Client: The target is adenylyl-sulfate kinase from Penicillium chrysogenum: MSTNITFHASALTRSERTELRNQRGLTIWLTGLSASGKSTLAVELEHQLVRDRRVHAYRLDGDNIRFGLNKDLGFSEADRNENIRRIAEVAKLFADSNSIAITSFISPYRKDRDTARQLHEVATPGEETGLPFVEVYVDVPVEVAEQRDPKGLYKKAREGVIKEFTGISAPYEAPANPEVHVKNYELPVQDAVKQIIDYLDTKGYLPAKKE

The starting binder is: QVFTSLEDIAAYLEDLYDEQPEKDEKDKKYLKSVIDFIKFLLNNGNLDDDDRYEAENMAESAIKAFQ

In silico complex, binder last:
Amino acid sequence: MSTNITFHASALTRSERTELRNQRGLTIWLTGLSASGKSTLAVELEHQLVRDRRVHAYRLDGDNIRFGLNKDLGFSEADRNENIRRIAEVAKLFADSNSIAITSFISPYRKDRDTARQLHEVATPGEETGLPFVEVYVDVPVEVAEQRDPKGLYKKAREGVIKEFTGISAPYEAPANPEVHVKNYELPVQDAVKQIIDYLDTKGYLPAKKE
Amino acid sequence: QVFTSLEDIAAYLEDLYDEQPEKDEKDKKYLKSVIDFIKFLLNNGNLDDDDRYEAENMAESAIKAFQ
């Protein structure tokens, strides 16, 4: 017997929520190599959105999700892929409720990021449009990441004991068409966040800035 | 098996290492290097989602090589 699951459109439309809340929902999905500065950027971005722009934004922390929602997942590749899939579903629910979801998961494969994007951008039944998905490529060349090596991970891998680590043994598929491309080896964190916020303002995703 | 922490993963790998003295030396070296890397991460104290992803990937790879 097949499972019968019916989608139920909300009685309160997204446009009504937007008008009442004076805020649009969206997901900001940061991706990049290990040691690219994604986490620092995501933390500062959340800080400025909440404190300076006074919008509802929430950073989805992978450890917090693993502690609760995803506590049933192990560490296999299949479980890691399912973790990303569930995070994308949660992010969509935040966005659909007129919040800004922020993720800074490494998410190395285009397939997984494109699936998360499709999940947002395809309109749900009862809505005329999908939700914005802002892919932010936090771009640091591997050579620069190795020189910076703030946690000593690349050094430990090079010492010959961790040859299979390096991020080289596991592929990273850079976004082909990110909404924001942050060259995080050339910018202070404040300027990188400004680049993201300027994009959001240009797209009309944020309420008018208060003086 | 479901592991909620890197400490649990490291402990499991250490048990695996200790219980199979006759395993191929190359596979034991790889398993040992993964254990050492995870302990290095734990000693750093600033774990993030990338660190956990890499450690989990390496642990799975080491276990598969041991089987």

Consultant: The structures and binding effects, however plausible, are computed rather than measured.

Client: In the first trial, binder Asn44 hydrogen-bonds to the backbone of target Lys151, while binder Asp50 pairs with target Lys38. N44Y with D50I: good idea or bad idea for binding?

Consultant: Neither, really. Predicted binding holds steady, so the starting design remains the template, the one we edit next. Tyrosine rests against Lys151, and isoleucine against target Ser34, Lys38 and Ile106. Packing may offset the lost polar bonds.

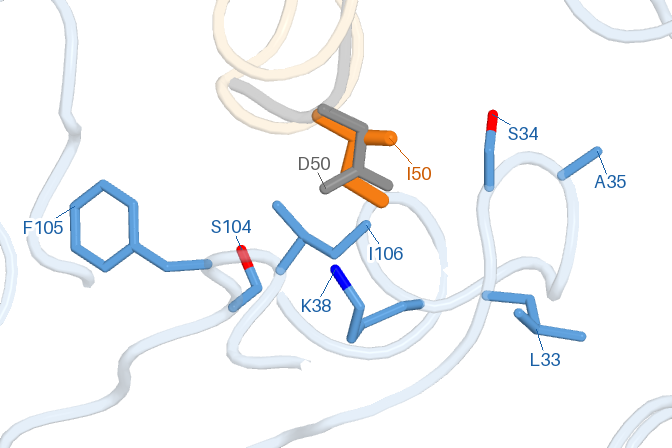
D50I beside target Ser34, Lys38 and Ile106, with the old side chain gray, the new one orange and target residues blue. These views use one predicted model apiece and draw its polar contacts as dashes; a bond that most other predictions lack is treated as absent in the text.

Client: Binder Val2, in a loop, touches target Asp72. Binder Glu60, in helix 3, meets target Phe75, Ser76, Glu77 and Arg80. What do V2P and E60D do to affinity?

Consultant: They raise predicted affinity slightly, and both enter the template. Proline has no lasting target contact, while aspartate keeps the Arg80 salt bridge and the Glu77 backbone bond. A shorter acid may hold these with less flexibility, though either edit could be responsible.

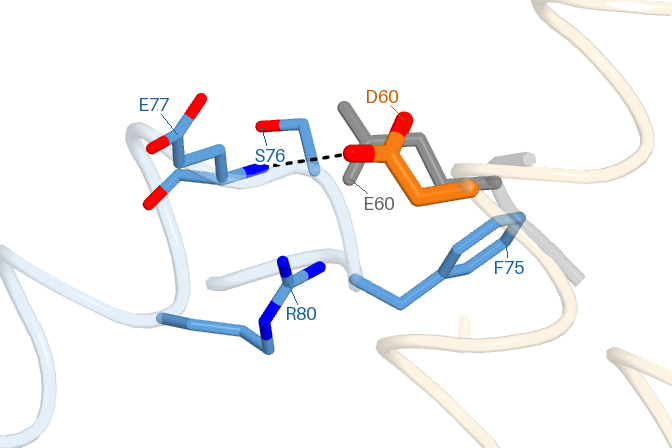
E60D with target Phe75, Ser76, Glu77 and Arg80.

Client: Binder Phe3 lies against target Phe75, and binder Asn57 hydrogen-bonds to target Arg80 and the Glu164 backbone. Good or bad for binding: F3P with N57L?

Consultant: Good, by a large predicted margin, and both are kept. Proline still touches Phe75, and leucine trades the hydrogen bonds for packing against Glu164. Proline may stiffen the loop, and leucine suits a helix better than asparagine, but their contributions can't be separated.

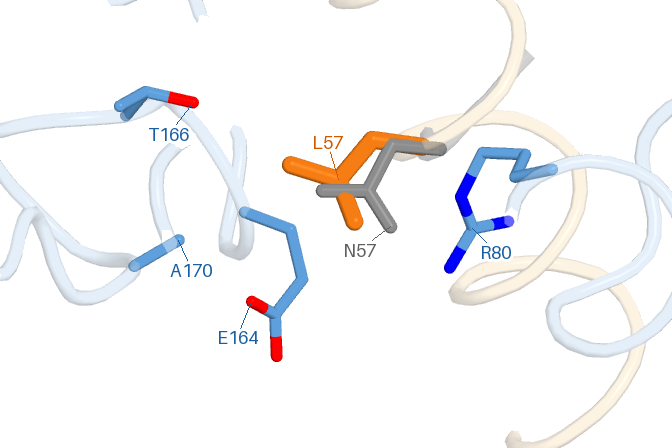
N57L with target Arg80, Glu164 and Thr166.

Client: Early in helix 3, binder Asp49 bonds to the target backbone at Gly62 and Asp63, and neighboring Asp50 pairs with target Lys38. D49V with D50L: good idea or bad idea?

Consultant: Bad idea; predicted binding drops sharply. Both new side chains only graze the target, and those bonds vanish. Since isoleucine was tolerated at position 50, the trouble may be valine at 49, leucine's shape, or losing both polar anchors together.

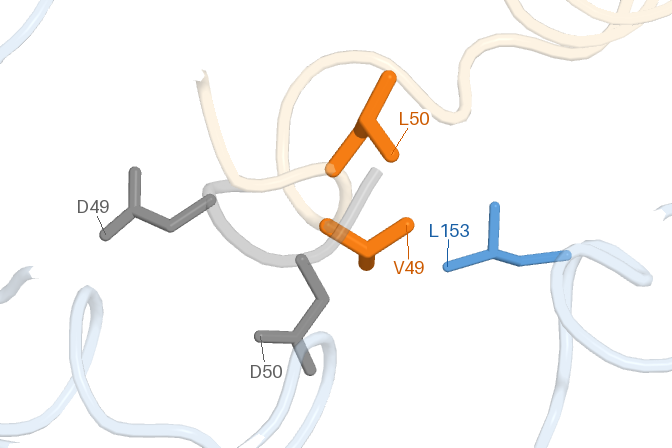
D49V and D50L near target Leu153, with the old binder laid onto the new pose.

Client: Binder Tyr53 nestles against target Arg80, Ile106 and Pro108, and binder Asp60 pairs with that same arginine. What do Y53W and D60M do to affinity?

Consultant: They greatly reduce it in the model. Tryptophan adds target Ile84, Tyr109 and a hydrogen bond to Thr166, but methionine touches only target Phe75. The lost salt bridge or the bulkier ring may outweigh the extra contacts.

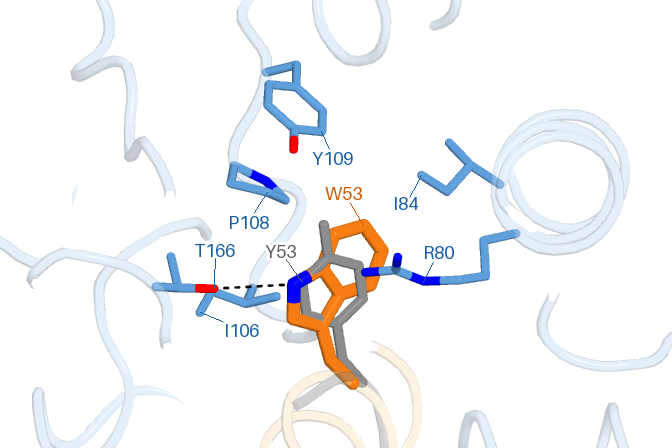
Y53W among target Arg80, Ile84, Ile106, Pro108, Tyr109 and Thr166.

Client: Binder Arg52 pairs with target Asp63 near Arg66, and binder Met58 touches target Ile162. Good or bad: R52E with M58R?

Consultant: Bad, with a large predicted loss. Glutamate pairs with Arg66 but sits near Asp63, exchanging one repulsion for another. The new arginine reaches target Phe165, Gly167 and Ile168, while binder Tyr30 loses target Ile162 and Lys163. A long, charged side chain may fit this loop poorly.

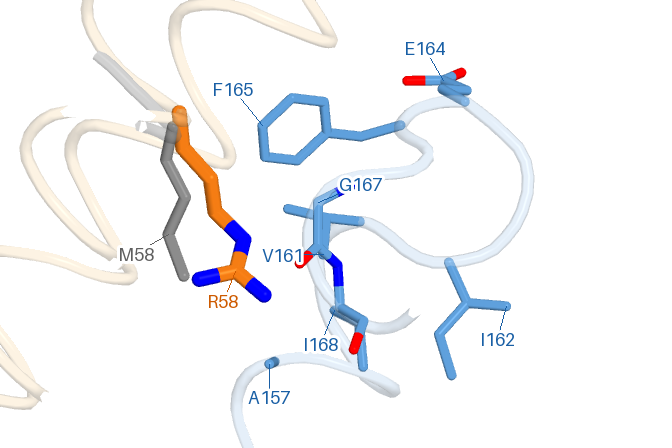
M58R with target Ile162, Phe165, Gly167 and Ile168.

Client: Binder Pro3 touches target Phe75, binder Lys23 has no steady partner, and binder Asp51 pairs with target Lys151. Are P3I, K23I and D51E a good idea?

Consultant: A bad idea; modelled binding drops. Ile3 keeps Phe75, Ile23 stays out of contact, and Glu51 keeps the salt bridge while adding target Leu153. These contacts don't explain the loss.

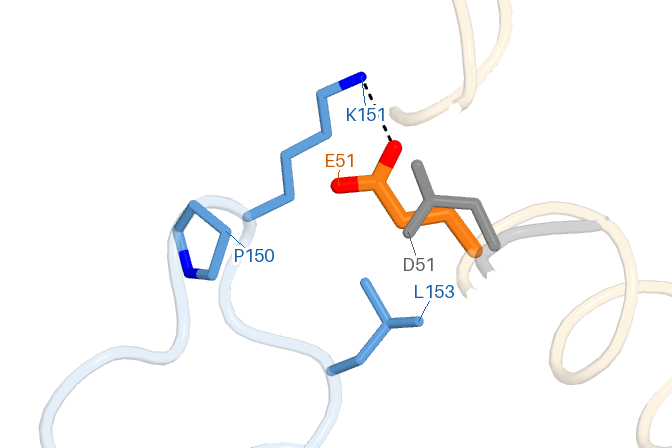
D51E beside target Pro150, Lys151 and Leu153.

Client: With binder Asp51 still paired to target Lys151, and binder Ala59 against target Phe75, what do D51N and A59L do to affinity?

Consultant: They reduce computed affinity steeply. The binder shifts position, asparagine hardly reaches Lys151, and leucine stays on Phe75. Removing the charge or crowding alanine's small space could each be the cause.

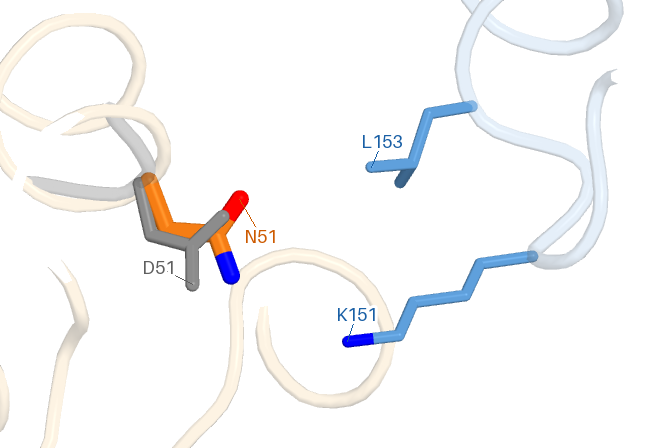
D51N near target Lys151 and Leu153.

Client: In helix 2, binder Tyr30 touches target Ile162 and Lys163, and binder Phe40 covers target Gly152, Leu153 and Lys156. In helix 3, binder Glu54 hydrogen-bonds to target Ser34 and Thr166. Good or bad: Y30D, F40D and E54Y?

Consultant: Probably bad, though the prediction is uncertain. The binder moves, and neither aspartate holds a contact. Tyr54 keeps Thr166 and reaches more hydrophobic residues, but loses Ser34. Stripping two rings from helix 2 may loosen that side.

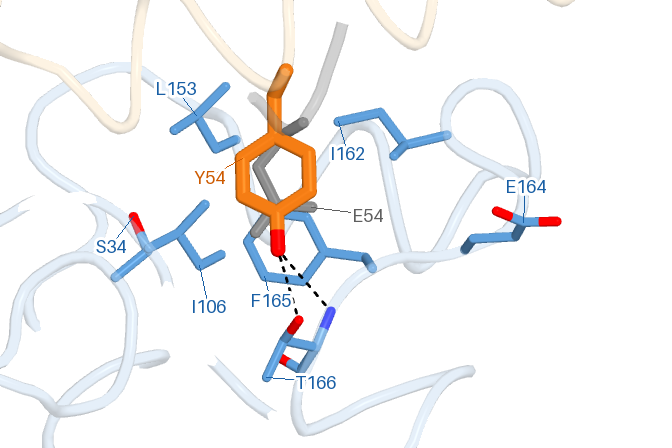
E54Y among target Ser34, Ile106, Leu153, Ile162, Phe165 and Thr166.

Client: Binder Phe40 still covers that patch, and binder Asp49 bonds to the backbone of target Gly62 and Asp63. F40D with D49E: good idea or bad idea?

Consultant: Neither. Expected binding holds steady, and the template stays. Here Asp40 forms a salt bridge with target Lys156, and Glu49 hydrogen-bonds to target Gly62, Ser104 and Phe105. The new polar contacts seem to balance what is lost.

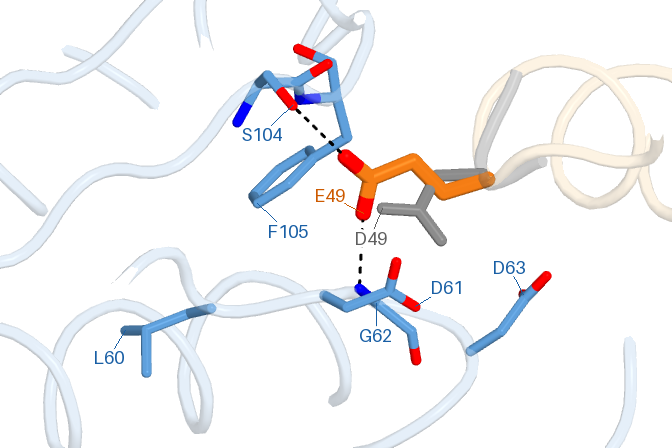
D49E with target Gly62, Asp63, Ser104 and Phe105.

Client: Binder Met58 leans on target Ile162, and binder Ile63 on target Phe75. What do M58N and I63L do to affinity?

Consultant: They raise predicted affinity, and both join the template. Asparagine hydrogen-bonds to the backbone of target Lys163 and Glu164, while leucine keeps Phe75. A small amide plausibly suits exposed loop backbone, though leucine may also help.

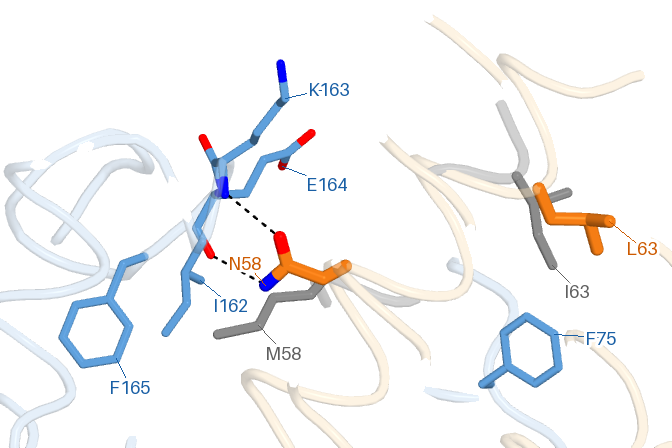
M58N and I63L with target Phe75, Ile162, Lys163 and Glu164.

Client: Binder Pro3 and Asp60 both touch target Phe75, and the aspartate also holds target Ser76, Glu77 and Arg80. Good or bad: P3I with D60E?

Consultant: Bad, the model says, although both keep their partners. Both trials containing P3I lose ground, which fits a role for proline's rigidity, but neither isolates it.

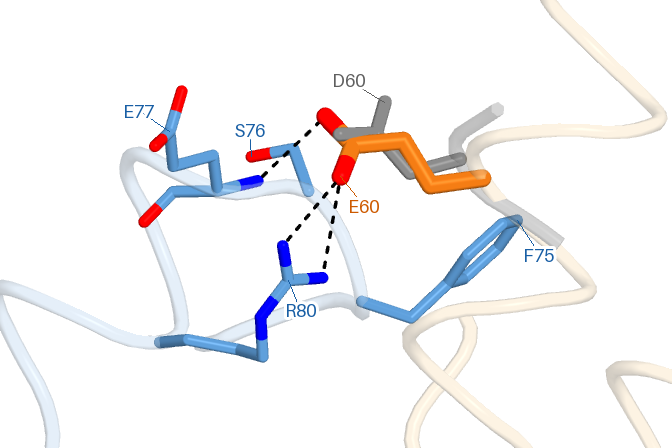
D60E with target Phe75, Ser76, Glu77 and Arg80.

Client: Binder Tyr30 touches target Lys163, binder Phe37 spans target Leu153 and Ile162, and binder Asp49 bonds to target Gly62. Are Y30W, F37T and D49S a good idea or a bad one?

Consultant: Neither, really. Predicted binding is about the same, so none is kept. Tryptophan retains Lys163, threonine retains only Ile162, and serine touches Gly62 without the bond. These positions appear to have some latitude.

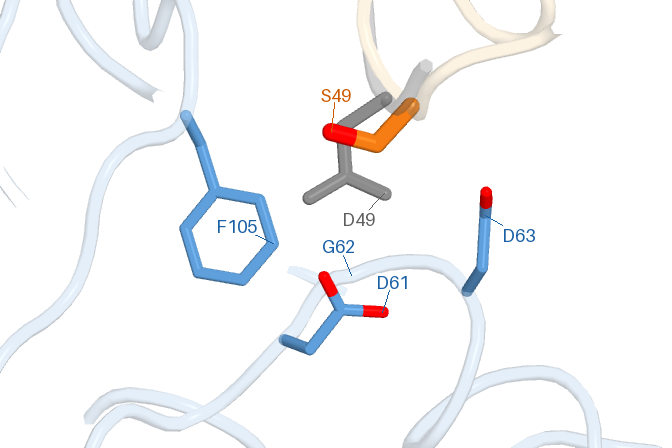
D49S near target Asp61, Gly62, Asp63 and Phe105.

Client: Binder Phe40 touches target Leu153 and Lys156. The binder's loop residue Asp48 pairs with target Lys151, and binder Glu56 with target Arg66. What do F40D, D48T and E56D do to affinity?

Consultant: They raise it in the prediction, and all three enter the template. Asp40 pairs with Lys156, Thr48 only brushes Lys151, and Asp56 keeps Arg66 while adding target Arg80. Short acids may suit these basic residues, but earlier trials with F40D brought no gain, so credit belongs to the combination.

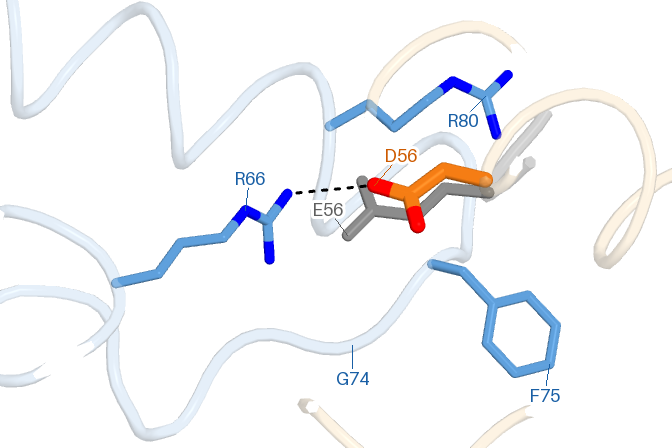
E56D with target Arg66, Phe75 and Arg80.

Client: In the binder's loops, Ser5 has no stable target contact, and Leu47 just skims target Asp63 and Lys151. Good or bad: S5T with L47V?

Consultant: Neither good nor bad for computed binding, so the template stands. Both replacements remain just as peripheral, which probably explains it.

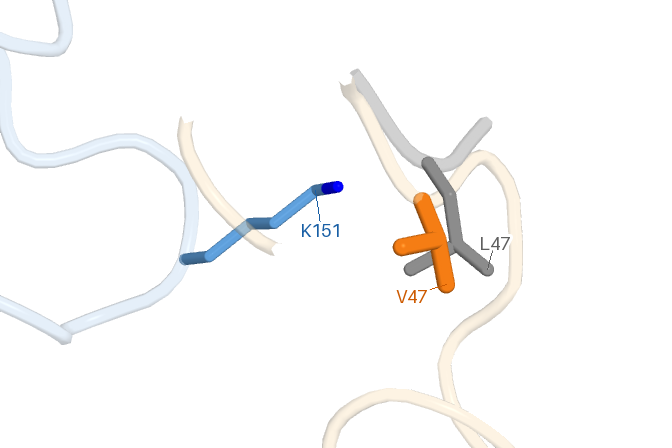
L47V near target Lys151.

Client: Binder Ile9, in helix 1, touches target Phe75, and binder Asp51 pairs with target Lys151. I9L with D51E: good idea or bad idea?

Consultant: Bad idea; predicted binding drops. Both keep their partners and glutamate adds target Leu153, but binder Leu41 loses Leu153 and binder Asp56 loses its bridge to target Arg66. The longer acid may disturb the fit, though it is never tested alone.

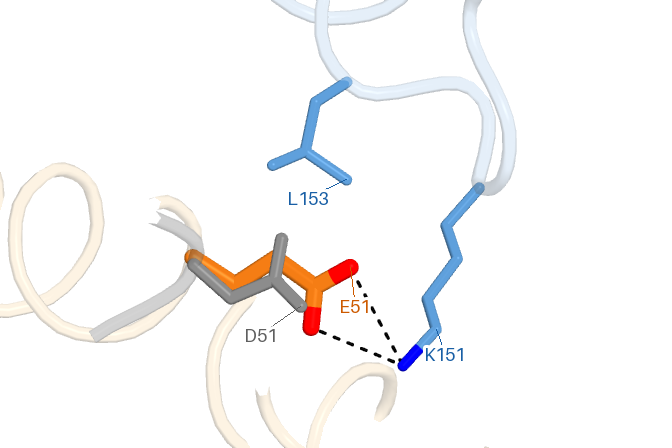
D51E with target Lys151 and Leu153.

Client: Which design comes out best overall?

Consultant: The template carrying V2P, F3P, F40D, D48T, E56D, N57L, M58N, E60D and I63L. It is predicted to bind far better than the start, with a confidently modelled interface: QPPTSLEDIAAYLEDLYDEQPEKDEKDKKYLKSVIDFIKDLLNNGNLTDDDRYEADLNADSALKAFQ

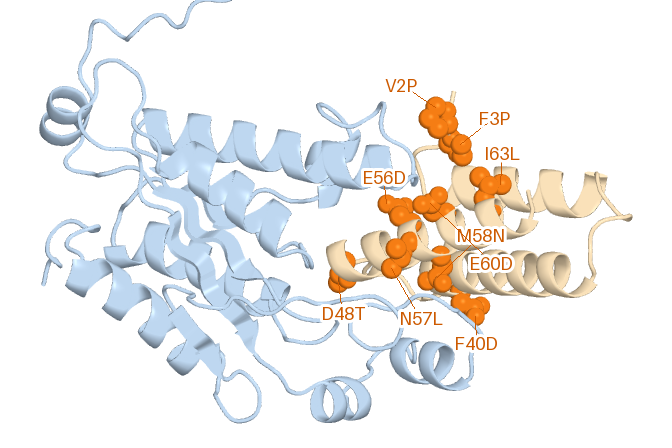
The final complex, with the target pale blue, the binder pale orange and side chains that differ from the start as orange spheres.

Client: So what does this target want from a binder?

Consultant: The predictions favor short acids facing its basic residues: binder Asp40, Asp51, Asp56 and Asp60 meet target Lys156, Lys151, Arg66 and Arg80, respectively. Helix 3 carries most of the interface, including binder Tyr53 against target Ile106 and Pro108, and binder Glu54 bonded to target Ser34 and Thr166. Leucine at 57 and a small amide at 58 suit the target loop around Glu164. Nonpolar binder Pro3, Ile9, Ala59 and Leu63 surround target Phe75, while binder positions 5, 30, 37 and 47 tolerate some change.

The predictions discourage making binder positions 49 and 50 both hydrophobic, replacing Pro3, Asp51 or Asp60, enlarging 53 or 59, and combining glutamate at 52 with arginine at 58. These warnings all come from combined edits, so blame on any single residue is tentative. Extra contacts alone do not ensure better predicted binding.